# Designing a nanobody against a Thermobifida fusca monooxygenase

The target is a monooxygenase from Thermobifida fusca, or possibly one domain of it.

Target sequence: MGDDEEEYHGTVTAVFDETEVTVTAHLAGHFDPLSGEYRWTGRLVADPELDRLFRQGQRAVLLRTPEGYAGKGELVEVNVWGGYRVRGRGRPPFAVPELSAEEI

Starting nanobody, numbered sequentially along the chain: QVQLVESGGGLVQAGGSLRLSCAASGSTSSIVGRGWYRQAPGKQRDFLAVILYYGSTKYADSVKGRFTISRDNAKNTAYLQMNSLKVEDTAVYYCAAPARYDLDGLYWGQGTQVTVSS

Co-folded model of the target and the binder:
Amino acid sequence: MGDDEEEYHGTVTAVFDETEVTVTAHLAGHFDPLSGEYRWTGRLVADPELDRLFRQGQRAVLLRTPEGYAGKGELVEVNVWGGYRVRGRGRPPFAVPELSAEEI
Amino acid sequence: QVQLVESGGGLVQAGGSLRLSCAASGSTSSIVGRGWYRQAPGKQRDFLAVILYYGSTKYADSVKGRFTISRDNAKNTAYLQMNSLKVEDTAVYYCAAPARYDLDGLYWGQGTQVTVSS
């Protein structure tokens, strides 16, 4: 019975080639022992600039949180509420204290 | 917290029109949109329409051209104008608003019955 998924909900800066968009997000992640990588996913709250960028074909995004973490991700799809699903691998844009403590 | 209250349902003849209202109260400044769903007896709750806080709208194919969603931000109220009603539009109509984050689910109203007679 594992509750080893980390969550972040709060502000992120979504960075694209020449534009940054500040939005609210709900992100979650976990370490995947099969791949040996941390994996994370989430939803960015509806924003007209995100919608414009996605419609123009932008998919790659860097998410930064106010705490100074950053993670590379991609926009996957939009729901009816205008929220964009994002996913990534490797270091997430939020703190993962249990991962760091166990590696020491 | 957000409370949603629907009004405007009732009995109408096929081909007629109704306008539903959805008043929101509580912590409404974080709501990213308002939407309408409906549920006929024995069926799943179906998406109908949404209006986002920046004015963008989306409609289910089954209601495009007949239903129009709108809002009055001063009254924290969204509307669903339903024209050219058909018997198959008979359902309980629900207003919905997303929680602060899309992944946290939706706030729902209690529903208002719409009955379209032939």

Every structure and binding outcome here is computed rather than measured.

## CDR1, CDR2 and their neighbours

Compare the G33Q+L52F+Y53F mutant with the parent sequence, the best design so far: which is predicted to bind more tightly?

Result: The parent, by far. Its Gly33 grazes target Trp81, Leu52 packs against that ring, and Tyr53 hydrogen-bonds to the target's Ala46 backbone. The mutant has no reliable pose. Crowding around Trp81 or loss of the tyrosine hydroxyl could be responsible.

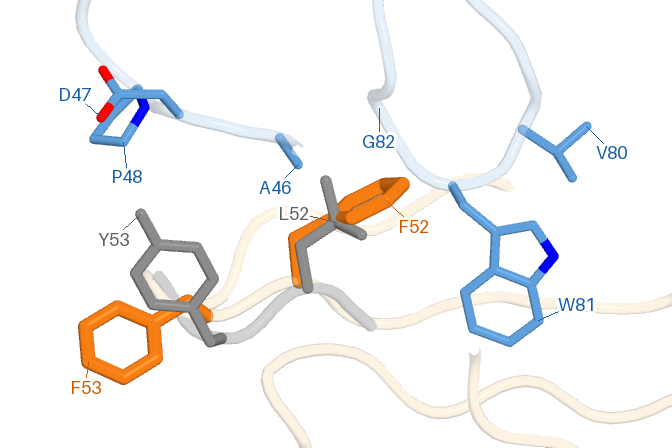
Y53F and L52F near target Ala46, Val80 and Trp81, with old side chains gray, new ones orange and target residues blue. In every panel, a dashed line is a polar contact in that particular model; the discussion ignores those that don't recur across predictions.

If R34Q+Y53F+Y54V were the only difference from the parent sequence, would predicted binding remain the same?

Result: No, it would fall sharply, with no dependable placement. Binder Arg34 only brushes target Trp81, but Tyr54 lies across target Ala46, Asp47 and Pro48. Valine probably cannot cover that stretch, and the Tyr53 hydroxyl is again missing.

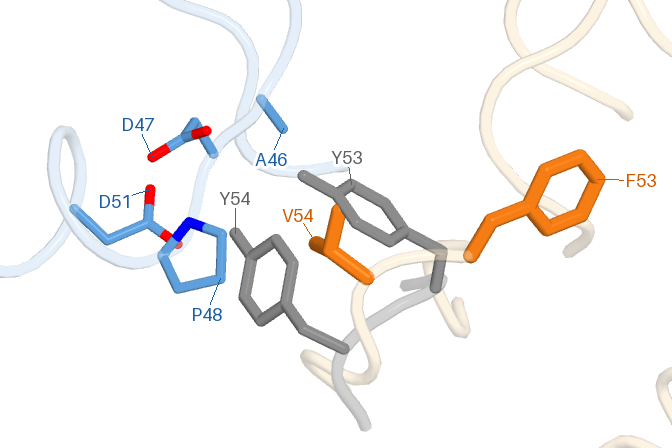
Y54V and Y53F with target Ala46, Asp47 and Pro48.

Does R34Y+K58N+A97W compromise predicted binding relative to the parent sequence?

Result: No, it is an improvement, and this mutant becomes the parent. Binder Lys58 rested against target Val80, whereas Asn58 hydrogen-bonds to its backbone, a natural job for a short amide. Positions 34 and 97 still only skim target Trp81. Elsewhere, binder Arg100 gains a hydrogen bond to target His9, and Ala96 eases off Trp81. The new bonds may explain the gain, but no edit is isolated.

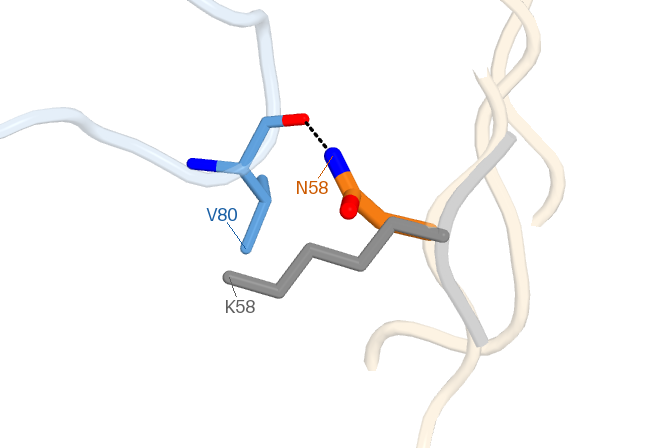
K58N beside target Val80.

Is the Y54L+P98W mutant predicted to be better, worse or tied?

Result: Much worse, without a trustworthy pose. Leucine lacks the flat ring that binder Tyr54 lays over target Ala46 to Pro48. In CDR3, Pro98 sits against target Trp81, where a rigid, bulky tryptophan may not fit.

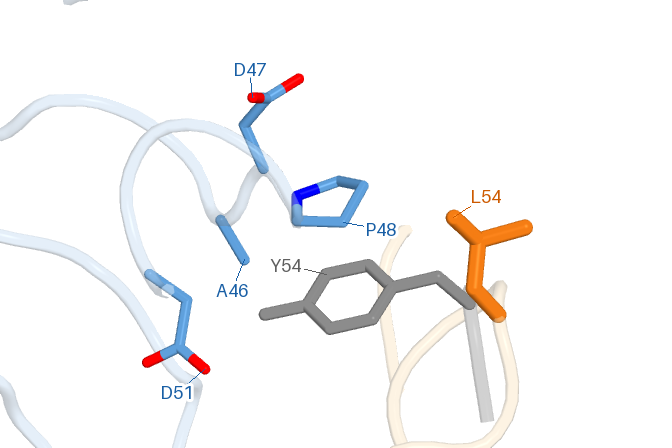
Y54L with target Ala46, Asp47 and Pro48.

## CDR3 and the target's strands and loops

Which should bind more tightly, the G35F+A96M+Y101W mutant or the parent sequence?

Result: The parent, by a wide predicted margin. Its Gly35 and Ala96 lie at the edge of target Trp81, while Tyr101 contacts target Thr24, His26 and Val45. Every edit adds bulk, so crowding may be why the mutant finds no convincing position.

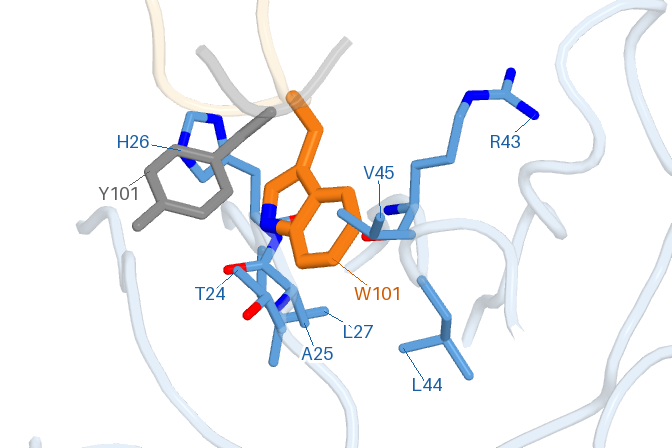
Y101W near target Thr24, His26 and Val45.

With only Y54H+Y101F changed, would predicted binding hold steady?

Result: No, it would drop steeply, leaving the pose uncertain. Both edits keep an aromatic ring, at binder position 54 by target Pro48 and at 101 by target His26. The parent's contacts there are packing contacts, which do not readily explain so large a loss.

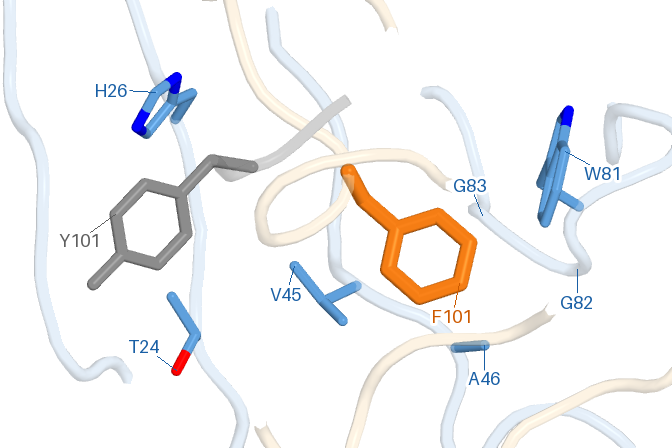
Y101F near target Thr24, His26 and Val45.

Does D102N+L103Q+L106F compromise predicted binding?

Result: Yes, plainly, although the mutant still docks. Binder Asp102 lightly touches target Arg43, Asn79 and Gly83, whereas Asn102 holds no steady contact. Leu103 packs on target His26, but Gln103 instead lies against Arg43 and hydrogen-bonds to it. Phe106 meets target Trp81 as leucine did, and the Tyr101 backbone gains a hydrogen bond to His26. The added bonds may not repay the loss of hydrophobic packing and of a negative charge near Arg43.

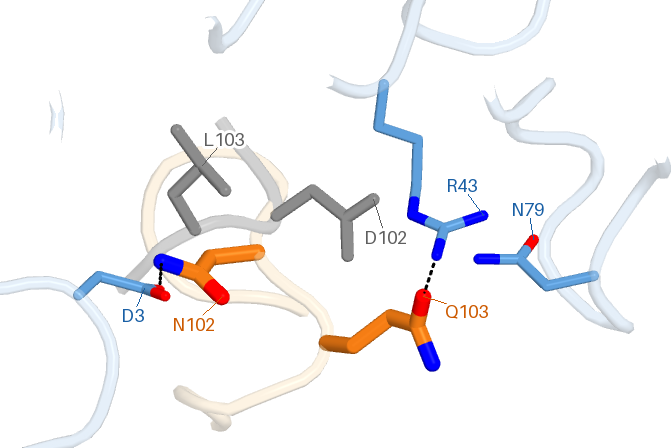
L103Q and D102N with target Arg43 and Asn79.

How would you tag the prediction for L52T+R100A+D104E: better, worse or tie?

Result: Far worse, with no credible docked position. The parent's Leu52 bridges target Ala46 and Trp81, which the shorter, more polar threonine may fail to do. Alanine cannot reproduce the Arg100 hydrogen bond to target His9, and Glu104 lengthens a side chain that only grazed target His26.

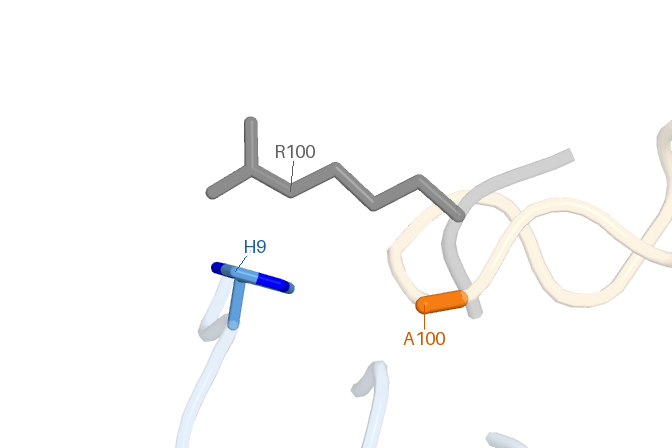
R100A beside target His9.

Compare G35S+Y101N+D102N with the parent sequence: which is the tighter predicted binder?

Result: The parent, by a long way, and the mutant's placement is unresolved. Asparagine gives up the broad surface that binder Tyr101 offers target Thr24, His26 and Val45. Asn102 removes the charge near target Arg43, and even serine could be cramped at position 35 beside target Trp81.

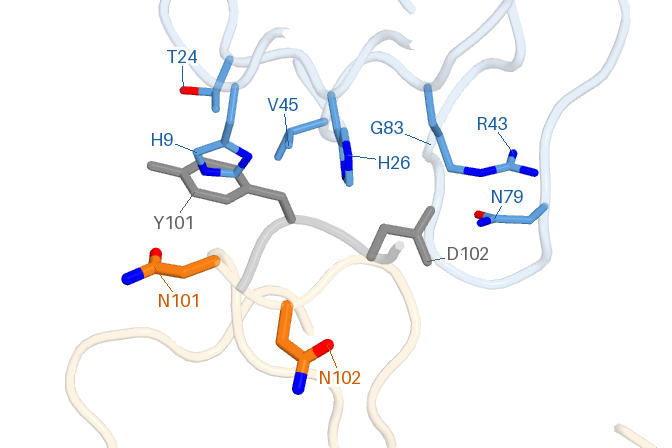
Y101N and D102N near target Thr24, His26, Arg43 and Val45.

## The loops around target Pro48 and Val80

If L52S+Y54F+L106F were the only difference, would modelled binding stay the same?

Result: No, it would decrease greatly, and no clear pose emerges. Binder Phe106 has already packed against target Trp81 in a docked mutant, so suspicion leans toward CDR2. Ser52 offers little hydrophobic surface to target Ala46 and Trp81, and Phe54 lacks the hydroxyl of the tyrosine by target Asp47.

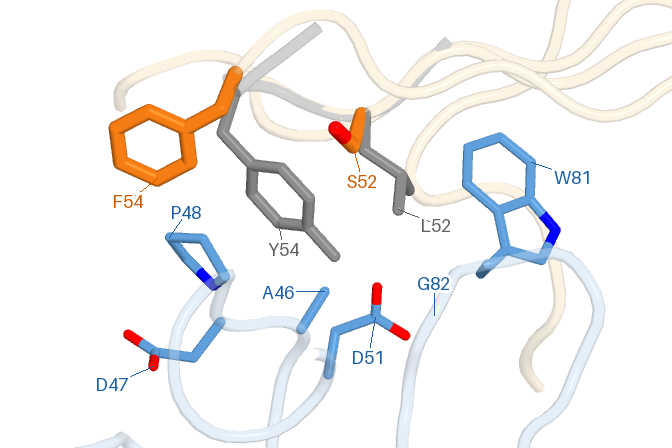
Y54F and L52S near target Ala46, Asp47, Pro48 and Trp81.

Is Y34F+N58I+D102N expected to compromise binding?

Result: Yes, severely, and the complex cannot be modelled with confidence. Binder Tyr34 and Asp102 touch the target only lightly, at Trp81 and around Arg43 respectively. The clearest chemical loss is at 58, where isoleucine cannot make asparagine's side-chain hydrogen bond to the target's Val80 backbone, though it may not be the sole cause.

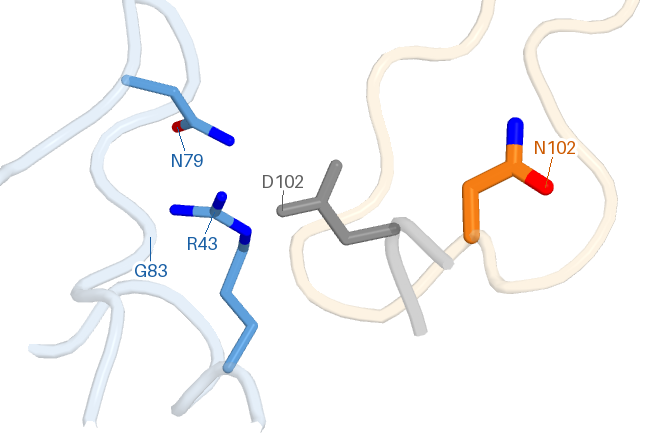
D102N with target Arg43, Asn79 and Gly83.

Better, worse or tie: what is predicted for V50A+Y54R+L103S?

Result: Much worse, with no settled pose. Binder Val50 presses on target Trp81 and Leu103 on target His26, and both edits trim hydrophobic surface. Arg54 might pair with target Asp47, but it sacrifices the ring covering that stretch.

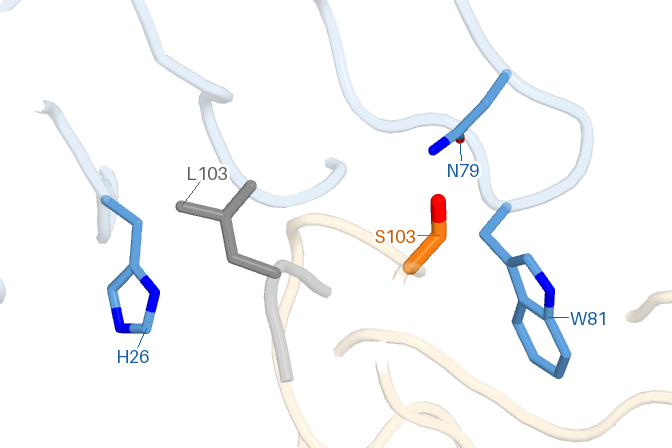
L103S near target His26, Asn79 and Trp81.

## The rim of target Trp81

Which is predicted to bind more tightly, Y34R+P98R+L103I or the parent sequence?

Result: The mutant, which becomes the new parent. Binder position 34 returns to arginine and still just grazes target Trp81. Arg98 packs on that ring as proline did, perhaps helped by the attraction between a cation and an aromatic face. Ile103 keeps leucine's contact with target His26 and adds Val45, and Ala96 regains its packing on Trp81.

Binder Arg100 loses its bond to target His9, and Tyr101 leaves target Thr24, so neither contact appears essential. Improved packing may outweigh those losses, though the edits share the credit.

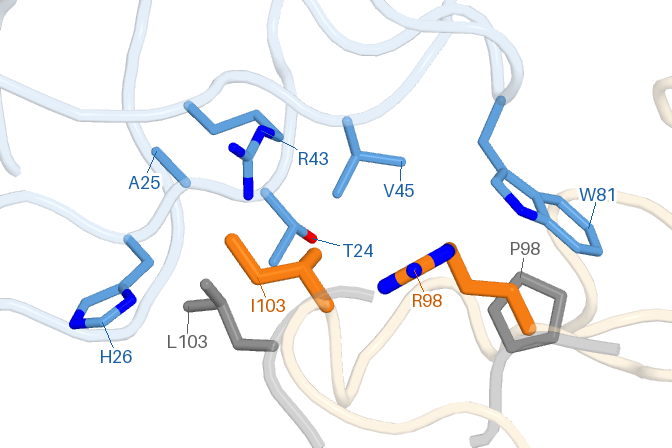
L103I and P98R with target His26, Val45 and Trp81.

Would R34Y+A96K leave predicted binding unchanged?

Result: No, it would fall heavily, with no reliable pose. Tyrosine at binder position 34, on the fringe of target Trp81, was tolerated in an earlier parent. That points tentatively to Lys96, which puts a long, charged chain where alanine fits against the ring.

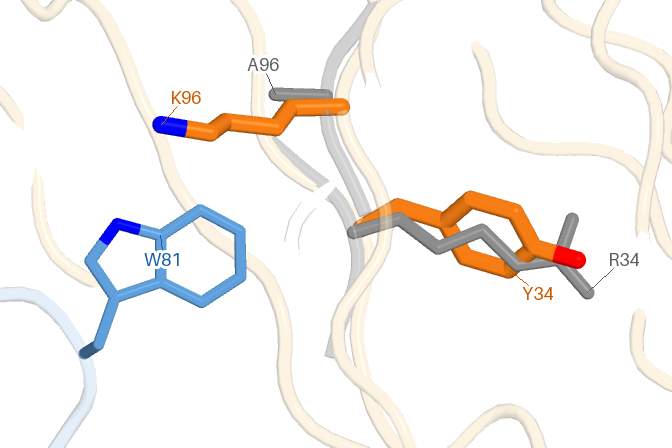
A96K and R34Y beside target Trp81.

Does L52T+Y54M compromise modelled binding?

Result: Yes, greatly, and the mutant's position is uncertain. Threonine reduces the hydrophobic surface that binder Leu52 presents to target Trp81. Flexible methionine may be a poor substitute for the Tyr54 ring over target Ala46 to Pro48.

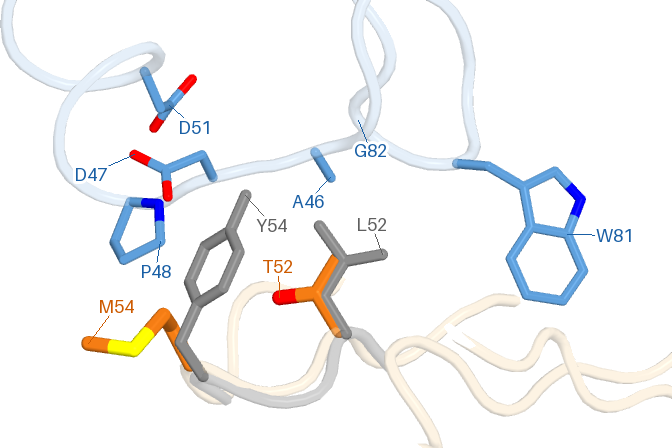
Y54M and L52T near target Ala46, Asp47, Pro48 and Trp81.

Which tag fits the prediction for L52Y+R98K: better, worse or tie?

Result: Far worse, without a dependable pose. The parent's Leu52 and Arg98 both lean on target Trp81. Lysine preserves a long, positive side chain, whereas tyrosine changes both size and shape, making position 52 the likelier problem.

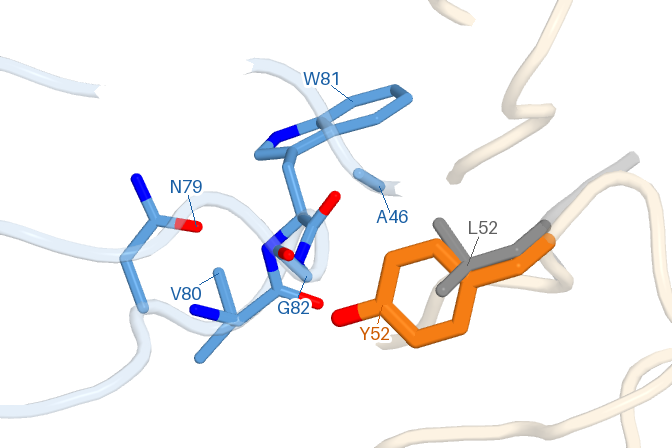
L52Y near target Ala46, Val80 and Trp81.

Between G33M+A96Y and the parent sequence, which is expected to bind more tightly?

Result: The parent, by a large margin, as the mutant has no convincing placement. Binder Gly33 skirts target Trp81 and Ala96 packs against it. Both replacements are much larger and may fill the space that the ring needs.

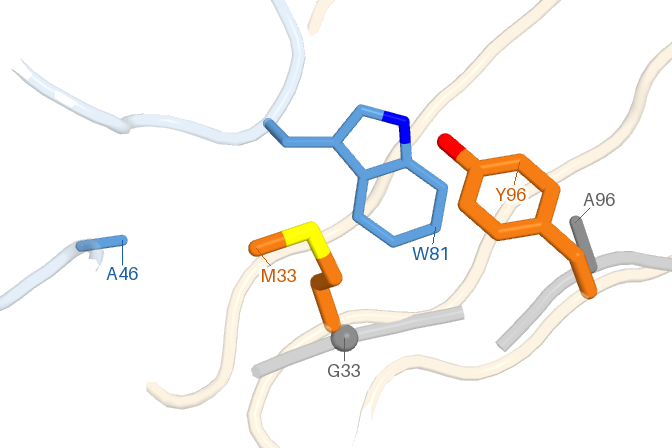
G33M and A96Y near target Ala46 and Trp81.

If W97A+R98K were the only difference from the parent sequence, would predicted binding remain the same?

Result: No, it would increase, and both edits are kept. Binder position 97 returns to alanine and, like tryptophan, scarcely meets target Trp81. Lys98 packs on the ring as arginine did, while Leu52 regains contact with target Ala46. These modest shifts do not clearly explain the gain, but Lys98 working here strengthens the case against Tyr52.

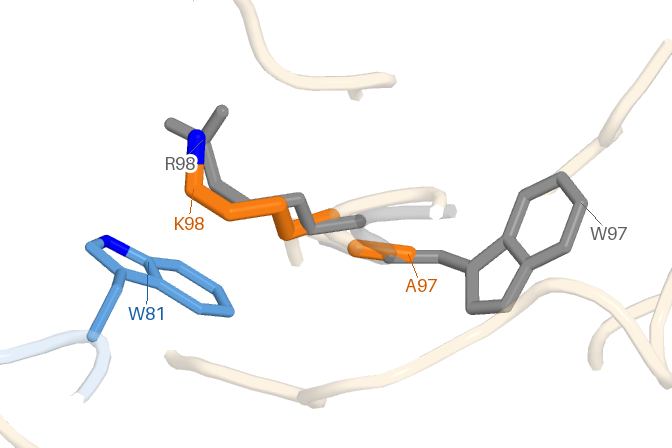
R98K and W97A beside target Trp81.

## What this target wants from a binder

That mutant is the best design overall. It differs from the start by K58N+P98K+L103I, has a confidently modelled interface, and is predicted to bind far better.

Final sequence: QVQLVESGGGLVQAGGSLRLSCAASGSTSSIVGRGWYRQAPGKQRDFLAVILYYGSTNYADSVKGRFTISRDNAKNTAYLQMNSLKVEDTAVYYCAAKARYDIDGLYWGQGTQVTVSS

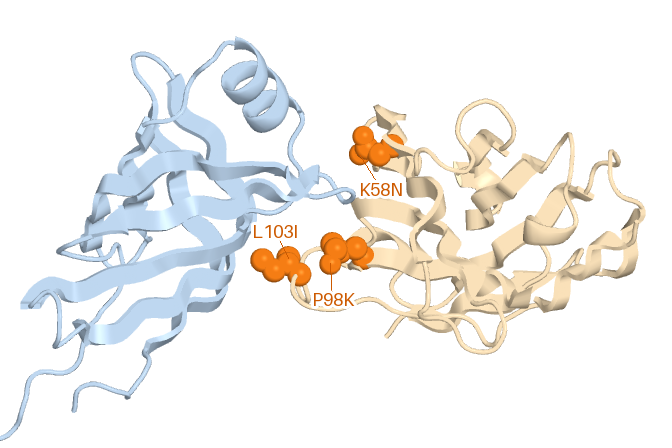
The final complex, with the target pale blue, the binder pale orange and side chains that differ from the start as orange spheres.

The predictions favor enclosing target Trp81. Binder Tyr37, in the framework, hydrogen-bonds to it and packs against it. Val50, Leu52 and Leu106 supply medium-sized hydrophobic side chains, Ala96 a small one, and Lys98 a long, positive one. Next door, target Val80 takes packing from binder Phe47 and a backbone hydrogen bond from the Asn58 amide.

They also favor tyrosine at binder position 54 over target Ala46 to Pro48, with Val32 against target Val45. A branched hydrophobic residue suits position 103, where isoleucine reaches target Ala25, His26, Arg43 and Val45, while binder Asp104 hydrogen-bonds to His26.

The predictions argue against enlarging binder Gly33, Gly35 or Ala96, replacing Leu52 or Tyr54, and making position 103 polar. Mutants that replaced Tyr53, Tyr101 or Asp102 also fared poorly. Every mutant combined edits, so these cautions reflect recurring patterns and do not prove the effect of any single residue.